Substitutions in a minibinder modelled against an OmpA family protein from Elioraea

The target is an OmpA family protein from Elioraea, and the sequence used may represent one domain of it.

Target sequence: MAEPGRDAALGGGGSPRRRTRPARSEEFAMRRILLAMVLAAATAAEPASAQPACAGVVPGDPGYRQFSVFFAVGSAALTGEARATIRRAASEIKAQFKTQVCLIGRASPTGAREMNERLAASRIRAVADALADQGVQRGIIGTLVQGAAFGMRRDRAENPEDRSVMIMFPR

The binder is a 68-residue minibinder with four strands and a helix.

Starting design: MRYELFVMLADKDGDSFVMPKDWDEQDVIYEVDDDGELEKAEKEYKAEVQKKYPDKRILVVALPVDDQ

The starting design covers a helical face of the target, including Glu117, Arg118, Ala121 and Arg125, and pairs its backbone with the neighbouring target strand and loop, from Thr143 to Gly147. All structures and binding effects described here are computational predictions, with no experimental measurement behind them. Each variant is made from the running best and compared with it, and every substitution is in the binder.

1. Glu37Pro + Arg57Ala underperforms the starting design in silico by a wide margin. Binder Glu37, in the helix, only grazes target Arg31, while Arg57, in the fourth strand, lies near the like-charged target Arg113. The variant cannot be placed reliably on the target, so its contacts are unknown. Proline may disturb the helix, but the two effects cannot be separated.

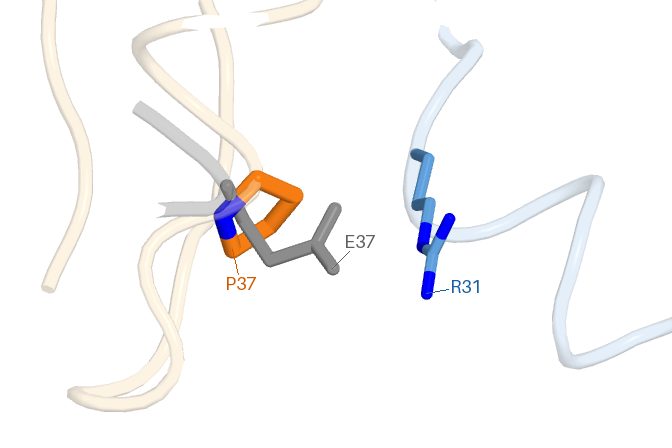
Glu37Pro near target Arg31, with the variant laid onto the earlier pose; in the close-ups the old side chain is gray, the new one orange and target residues blue. The close-ups each come from a single predicted structure, whose polar contacts are dashed; the text counts only contacts that most of the models share.

2. Phe6Ala + Asp11Glu is predicted to destabilize the complex severely. Binder Phe6, in the first strand, rests against target Ala121 and Arg125, whereas loop residue Asp11 has no consistent partner. No dependable binding arrangement emerges. Removal of the aromatic ring from the target helix is the likelier cause, although it is not tested alone.

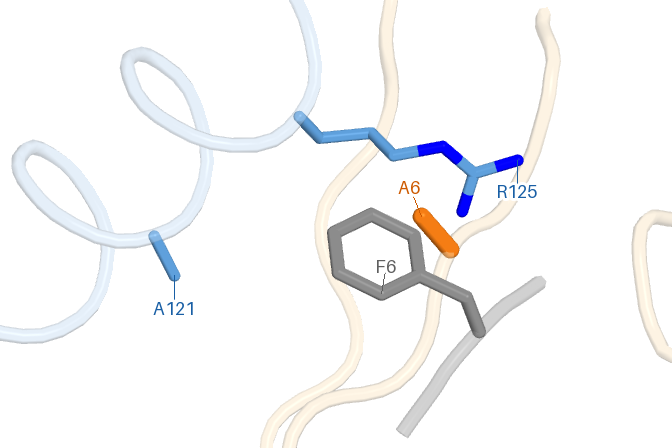
Phe6Ala with target Ala121 and Arg125.

3. Glu31Phe + Val61Trp strongly underperforms in silico. Binder Glu31, in the third strand, makes only glancing contact with target Arg31, and Val61, in the fourth, lies against target Arg118. The variant's position on the target is uncertain. Tryptophan may be too bulky for the space valine occupies, though the new phenylalanine could also contribute.

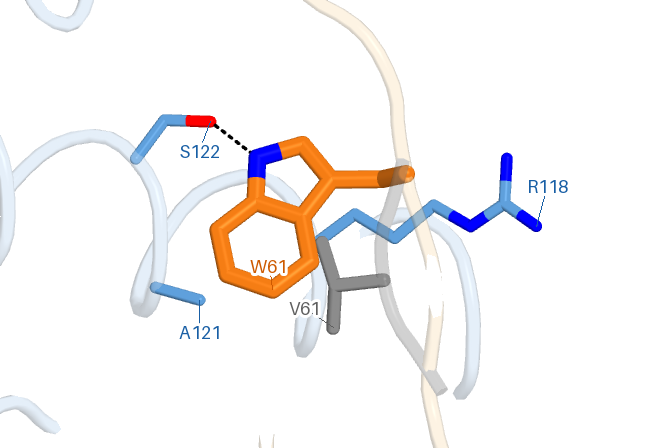
Val61Trp with target Arg118, Ala121 and Ser122.

4. Met8Tyr + Glu48Trp is predicted to destabilize the complex greatly. Binder Met8, in the first strand, contacts target Ala121 and Val145, spanning the helix and strand, while helical Glu48 has no stable contact in this design. The modelling does not settle on a trustworthy pose. A flexible methionine plausibly fits this nonpolar patch better than a rigid ring bearing a hydroxyl, but the tryptophan is not excluded as a cause.

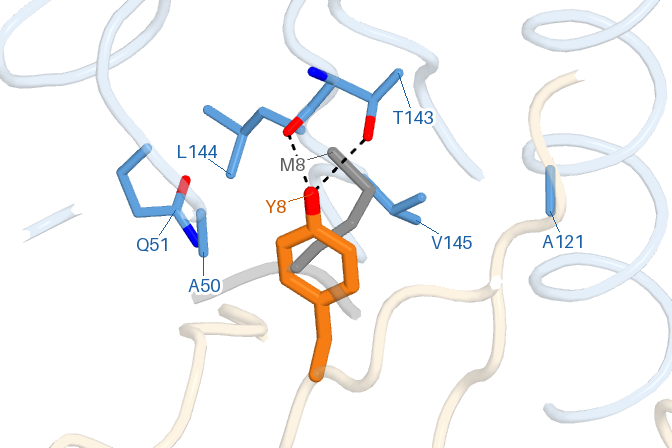
Met8Tyr with nearby target residues, including Ala121, Thr143, Leu144 and Val145.

5. Met19Thr underperforms the running best in silico, and the deficit is large. Binder Met19, in the loop after the second strand, nestles against target Arg125 and Thr143, and its backbone hydrogen-bonds to the latter. With threonine there, no reliable placement is found. Because this substitution stands alone, it suggests that the position needs a long nonpolar side chain that can reach along the arginine's aliphatic stem.

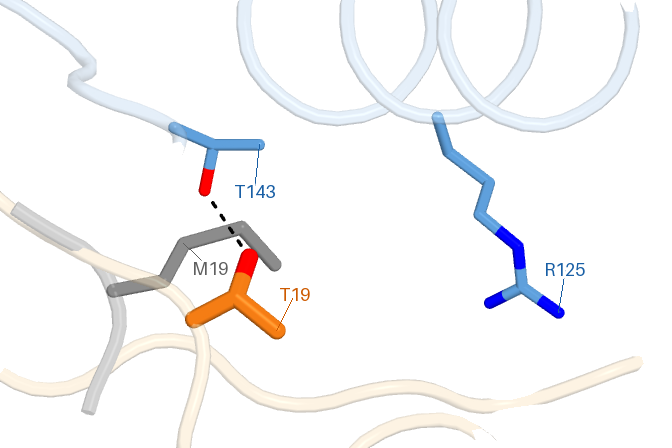
Met19Thr with target Arg125 and Thr143.

6. Glu31Asp performs about as well as the running best in silico. The pose moves, and this third-strand residue exchanges a faint contact with target Arg31 for an equally faint one with target Arg19. Shortening a peripheral side chain while keeping its charge appears to matter little here. The starting design remains the running best.

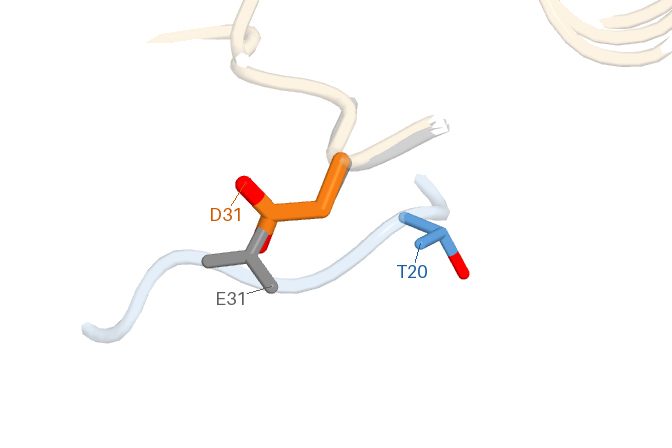
Glu31Asp near target Thr20, with the old binder laid onto the new pose.

7. Met19Asp + Trp23Met is predicted to destabilize the complex. Binder Asp19 only brushes target Thr143, without methionine's packing on target Arg125 or its backbone hydrogen bond. Binder Trp23, in the same loop, covers target Ala128, Arg138 and Ile141, but Met23 finds no lasting partner. In the shifted pose, binder Met8 and Phe17 pack more extensively on the target strand, while binder Val18 and Asp24 lose target Leu144 and Arg138, respectively. The loop probably depends on large nonpolar side chains, though the contacts do not explain why the penalty is milder than for Met19Thr.

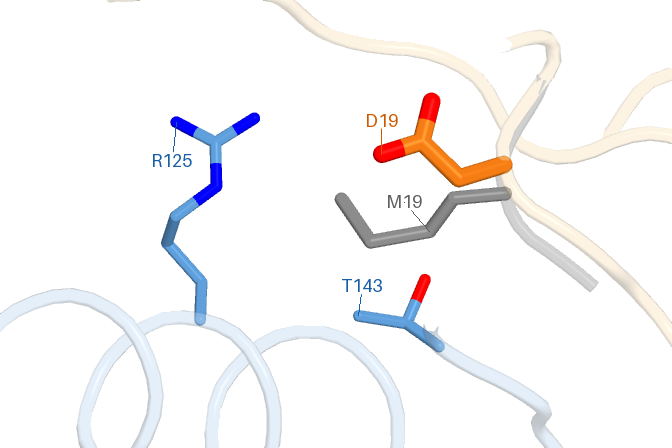
Met19Asp with target Arg125 and Thr143.

8. Glu4Asp + Val60Ile underperforms in silico. In the binder's first strand, Asp4 preserves the salt bridge to target Arg125. In the fourth, the backbone hydrogen bond from position 60 to target Arg118 dwindles to a marginal contact. The pose shifts and binder Glu42 forms a salt bridge with that arginine, evidently without compensating. Neither substitution can be assigned the loss alone.

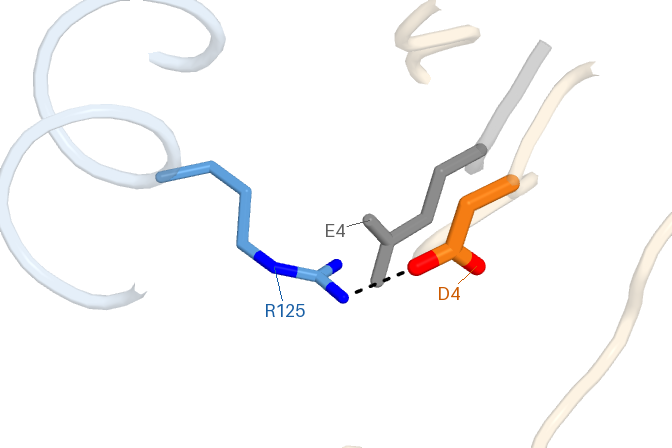
Glu4Asp with target Arg125.

9. Glu42Leu + Leu59Lys is predicted to be strongly destabilizing. Binder Glu42, in the helix, lies just within reach of target Arg118, and Leu59, in the fourth strand, packs against target Glu117 and Arg118. The variant has no well-defined pose. Removing an acid and adding a base beside an arginine may create repulsion, and lysine is also a poorer nonpolar packing partner than leucine.

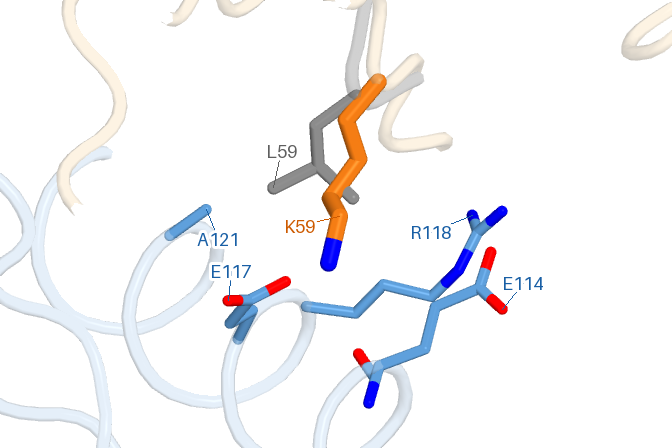
Leu59Lys with target Glu114, Glu117, Arg118 and Ala121, with the variant laid onto the earlier pose.

10. Ser16Asn + Phe17Leu outperforms the starting design in silico. Both positions are in the binder's second strand. Ser16 only skims target Leu144 through Gly147, whereas Asn16 packs against target Leu144. Binder Leu17 keeps phenylalanine's contact with target Glu117 and its backbone hydrogen bond with target Val145, and now also packs on that valine. The pose adjusts, and binder Asp15, Asp27 and Arg57 form salt bridges with target Arg113, Arg125 and Glu117, respectively. A closer fit between the strands may allow these pairings, but credit belongs to the substitutions jointly. Both are carried forward.

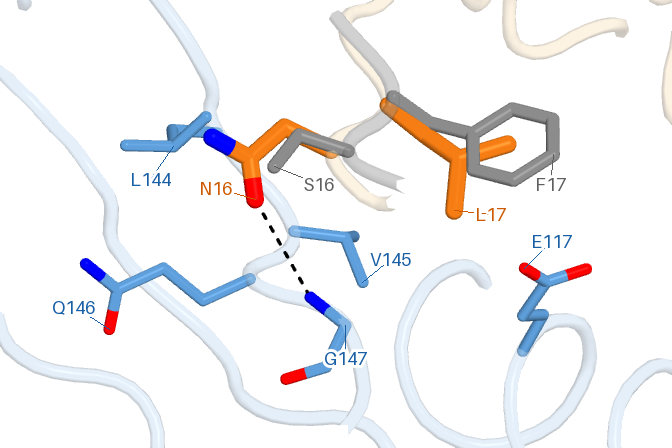
Ser16Asn + Phe17Leu with target Glu117, Leu144, Val145, Gln146 and Gly147.

11. Glu37Gln is predicted to stabilize the complex. In the running best, helical Glu37 has no persistent target contact, while Gln37 lies against target Gly14 in a loop near the N terminus. A neutral amide may sit beside this uncharged loop more easily than a carboxylate, which is costly to remove from water. This variant becomes the running best.

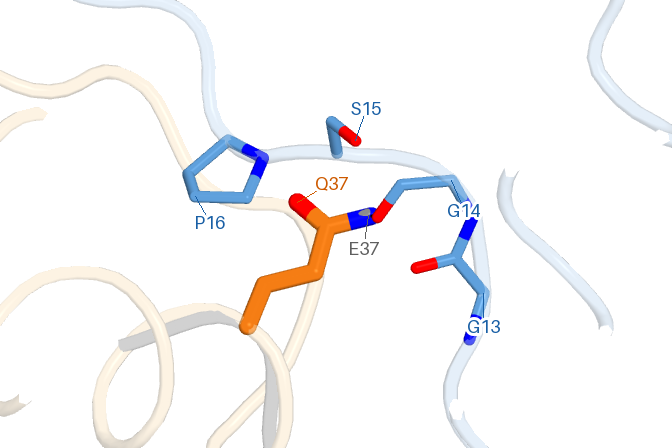
Glu37Gln with target Gly13, Gly14, Ser15 and Pro16, with the old binder laid onto the new pose.

12. Leu17Val + Tyr30Val underperforms heavily in silico. Binder Val17 retains the packing on target Glu117 and Val145 and the backbone pairing. In the third strand, however, Tyr30 lies against target Pro16 and Arg18, and Val30 holds neither. As the pose shifts, binder Trp23 gains a hydrogen bond to the backbone of target Ile141, and binder Val60 loses its bond to target Arg118. The contacts point toward the missing tyrosine, whose ring suits both proline and arginine, without isolating it.

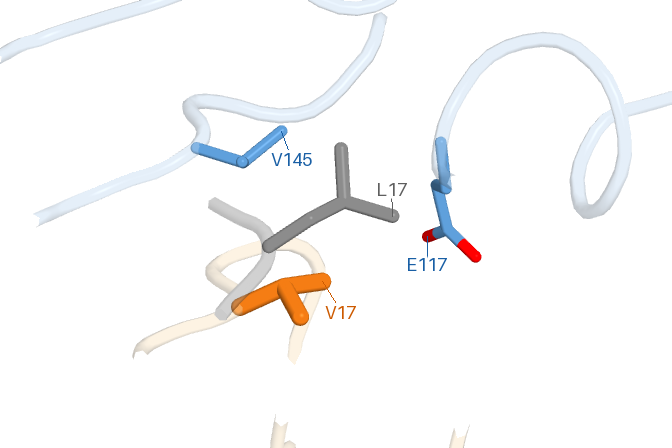
Leu17Val with target Glu117 and Val145.

13. Arg57Tyr is predicted to destabilize the complex markedly. Binder Arg57 now forms a salt bridge with target Glu117, despite its proximity to target Arg113, whereas Tyr57 makes only slight contact with target Glu114 and Glu117. The binder moves, and its Asp15 loses a backbone hydrogen bond with target Gly147. In this background, the arginine's ion pair appears to be worth more than the nearby repulsion costs.

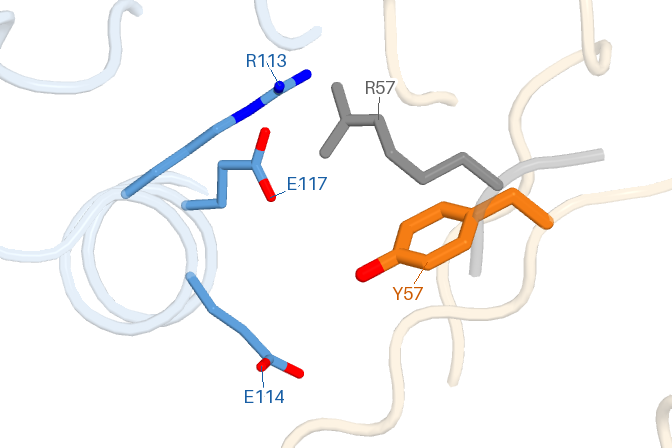
Arg57Tyr with target Arg113, Glu114 and Glu117.

14. Glu31Asp + Arg57Ile underperforms the running best in silico by a large margin. Binder Glu31 by now has both a backbone hydrogen bond and a salt bridge with target Arg17. Asp31 keeps the backbone bond and packs on that arginine, but its salt bridge goes to target Arg19. Binder Ile57 packs on target Phe150 and gives up the ion pair with target Glu117. Elsewhere, binder Ile29 gains packing on target Arg19 and binder Asp33 pairs with target Arg17, while binder Asp15 loses its bridge to target Arg113. Loss of Arg57 is the likelier cause, given variant 13 and the neutral result for Glu31Asp in an earlier background.

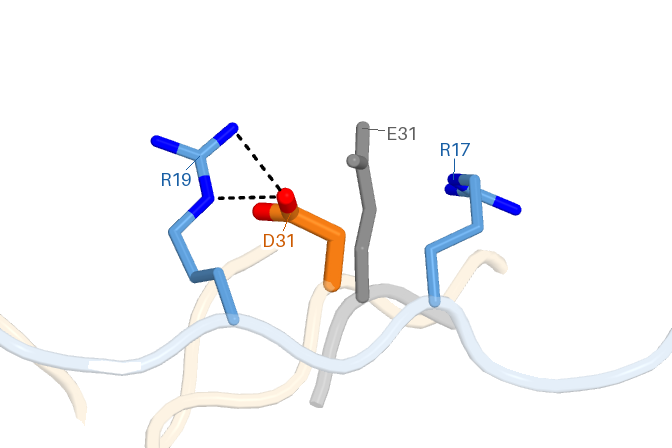
Glu31Asp with target Arg17 and Arg19.

15. Leu17Asp + Tyr30Leu is predicted to destabilize the complex severely. The binder adopts a different pose, in which its Asp17 makes a backbone hydrogen bond to target Arg163 in place of the contacts with target Glu117 and Val145. Binder Leu30 does not reproduce tyrosine's packing on target Pro16 and Arg18. An acid would be poorly suited to a site between a glutamate and a valine, but the tyrosine is removed at the same time, as in variant 12.

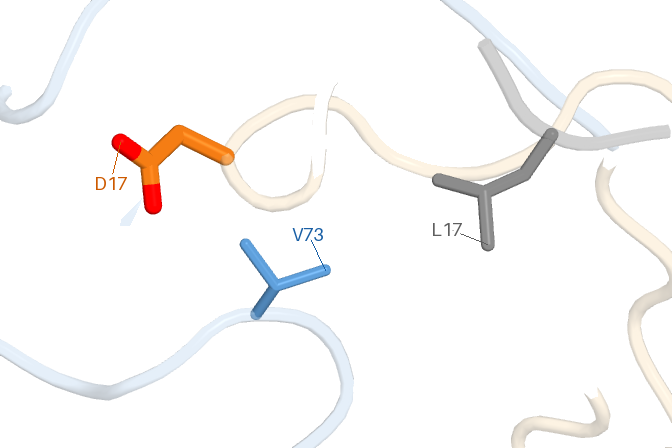
Leu17Asp near target Val73, with the old binder laid onto the new pose.

16. Arg2Tyr leaves predicted stability essentially unchanged. Binder Arg2, in the first strand, sits near the like-charged target Arg19, and Tyr2 makes no regular contact. Binder Trp23 gains a hydrogen bond to the backbone of target Ile141. Any repulsion at this edge seems minor, and the substitution is not retained.

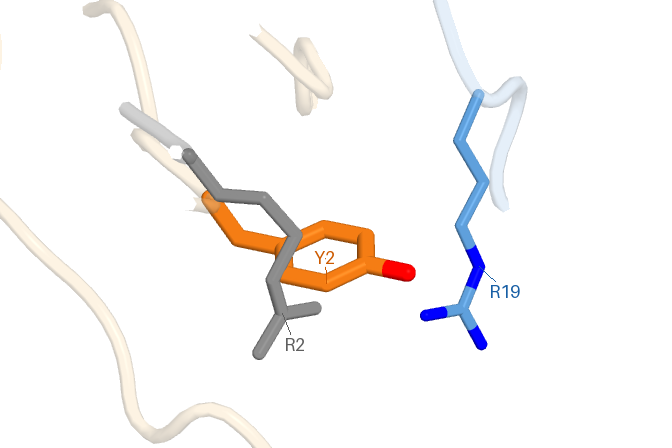
Arg2Tyr with target Arg19.

17. Gln37Asp + Ala41Glu underperforms in silico. Both positions are in the binder's helix, and the pose shifts. Asp37 gives up the packing on target Gly14 and only grazes target Pro16, while Glu41 trades alanine's packing on that proline for a salt bridge with target Arg18. As in variant 11, uncharged residues seem to suit this target loop, although the two substitutions are not separated.

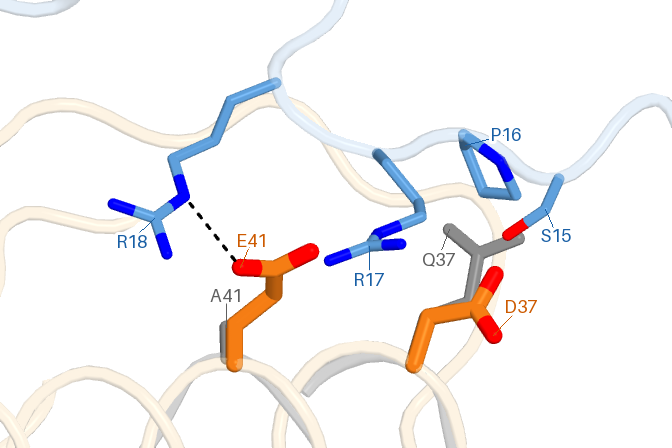
Gln37Asp + Ala41Glu with target Ser15, Pro16, Arg17 and Arg18.

18. Glu4Ile + Ala62Ser is predicted to stabilize the complex. Binder Ile4 forgoes the salt bridge with target Arg125 and only lightly touches it and target Arg21. Position 62, in the fourth strand, has no steady partner as either alanine or serine. The gains appear elsewhere: binder Asp24 hydrogen-bonds to the backbone of target Gly139, and binder Ile29 and Val32 pack on target Arg21 and Pro16, respectively. The substituted residues' own contacts do not explain the improvement, so the effect may be indirect. Both are carried forward.

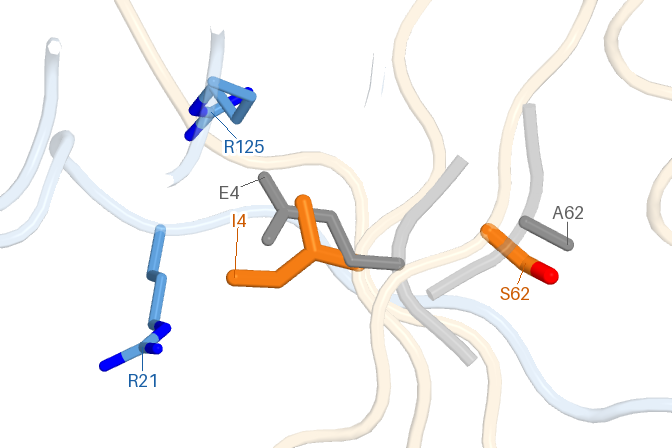
Glu4Ile + Ala62Ser with target Arg21 and Arg125.

The best design overall is variant 18, which carries Glu4Ile + Ser16Asn + Phe17Leu + Glu37Gln + Ala62Ser. It far outperforms the starting design in silico, and its interface is predicted with confidence.

Final design: MRYILFVMLADKDGDNLVMPKDWDEQDVIYEVDDDGQLEKAEKEYKAEVQKKYPDKRILVVSLPVDDQ

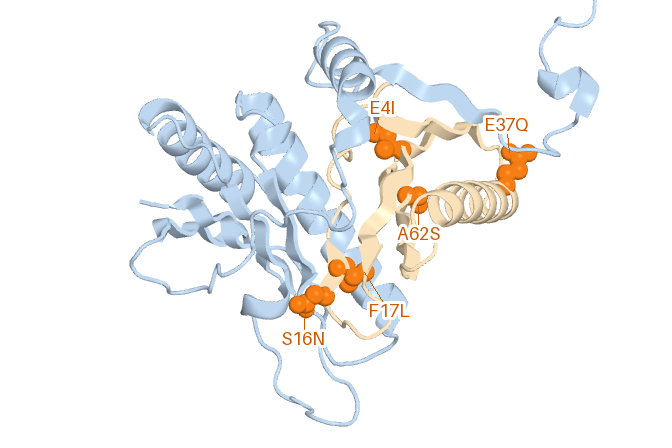
The whole final complex, with the target pale blue, the binder pale orange and side chains that differ from the start as orange spheres.

The predictions favor a binder that pairs its backbone with two segments of this target and packs against the helix beside them. Binder Asp15, Leu17 and Met19 hydrogen-bond along target Gly147, Val145 and Thr143, with Asn16 resting on target Leu144. Binder Asp27, Ile29 and Glu31 pair with target Arg21, Arg19 and Arg17. Nonpolar side chains cover the helix and its surroundings: binder Phe6, Met8, Leu17, Met19, Trp23, Leu59 and Val61. The evidence is most direct for the long side chain of Met19, since the others are changed only in pairs.

Around this core, the predictions favor acids at binder positions 15, 27, 31 and 33, facing target arginines, and arginine at 57, facing target Glu117. Near target Gly14 and Pro16, they favor an aromatic residue at binder position 30 and uncharged residues at 37 and 41. They argue against shortening Phe6, Met19, Trp23 or Tyr30, placing bulky rings at 8 or 61, charging 17 or 59, and replacing Arg57. Salt bridges alone are an unreliable guide, as variants 8 and 17 each gain one and underperform in silico, while the final design gives up the one at binder position 4.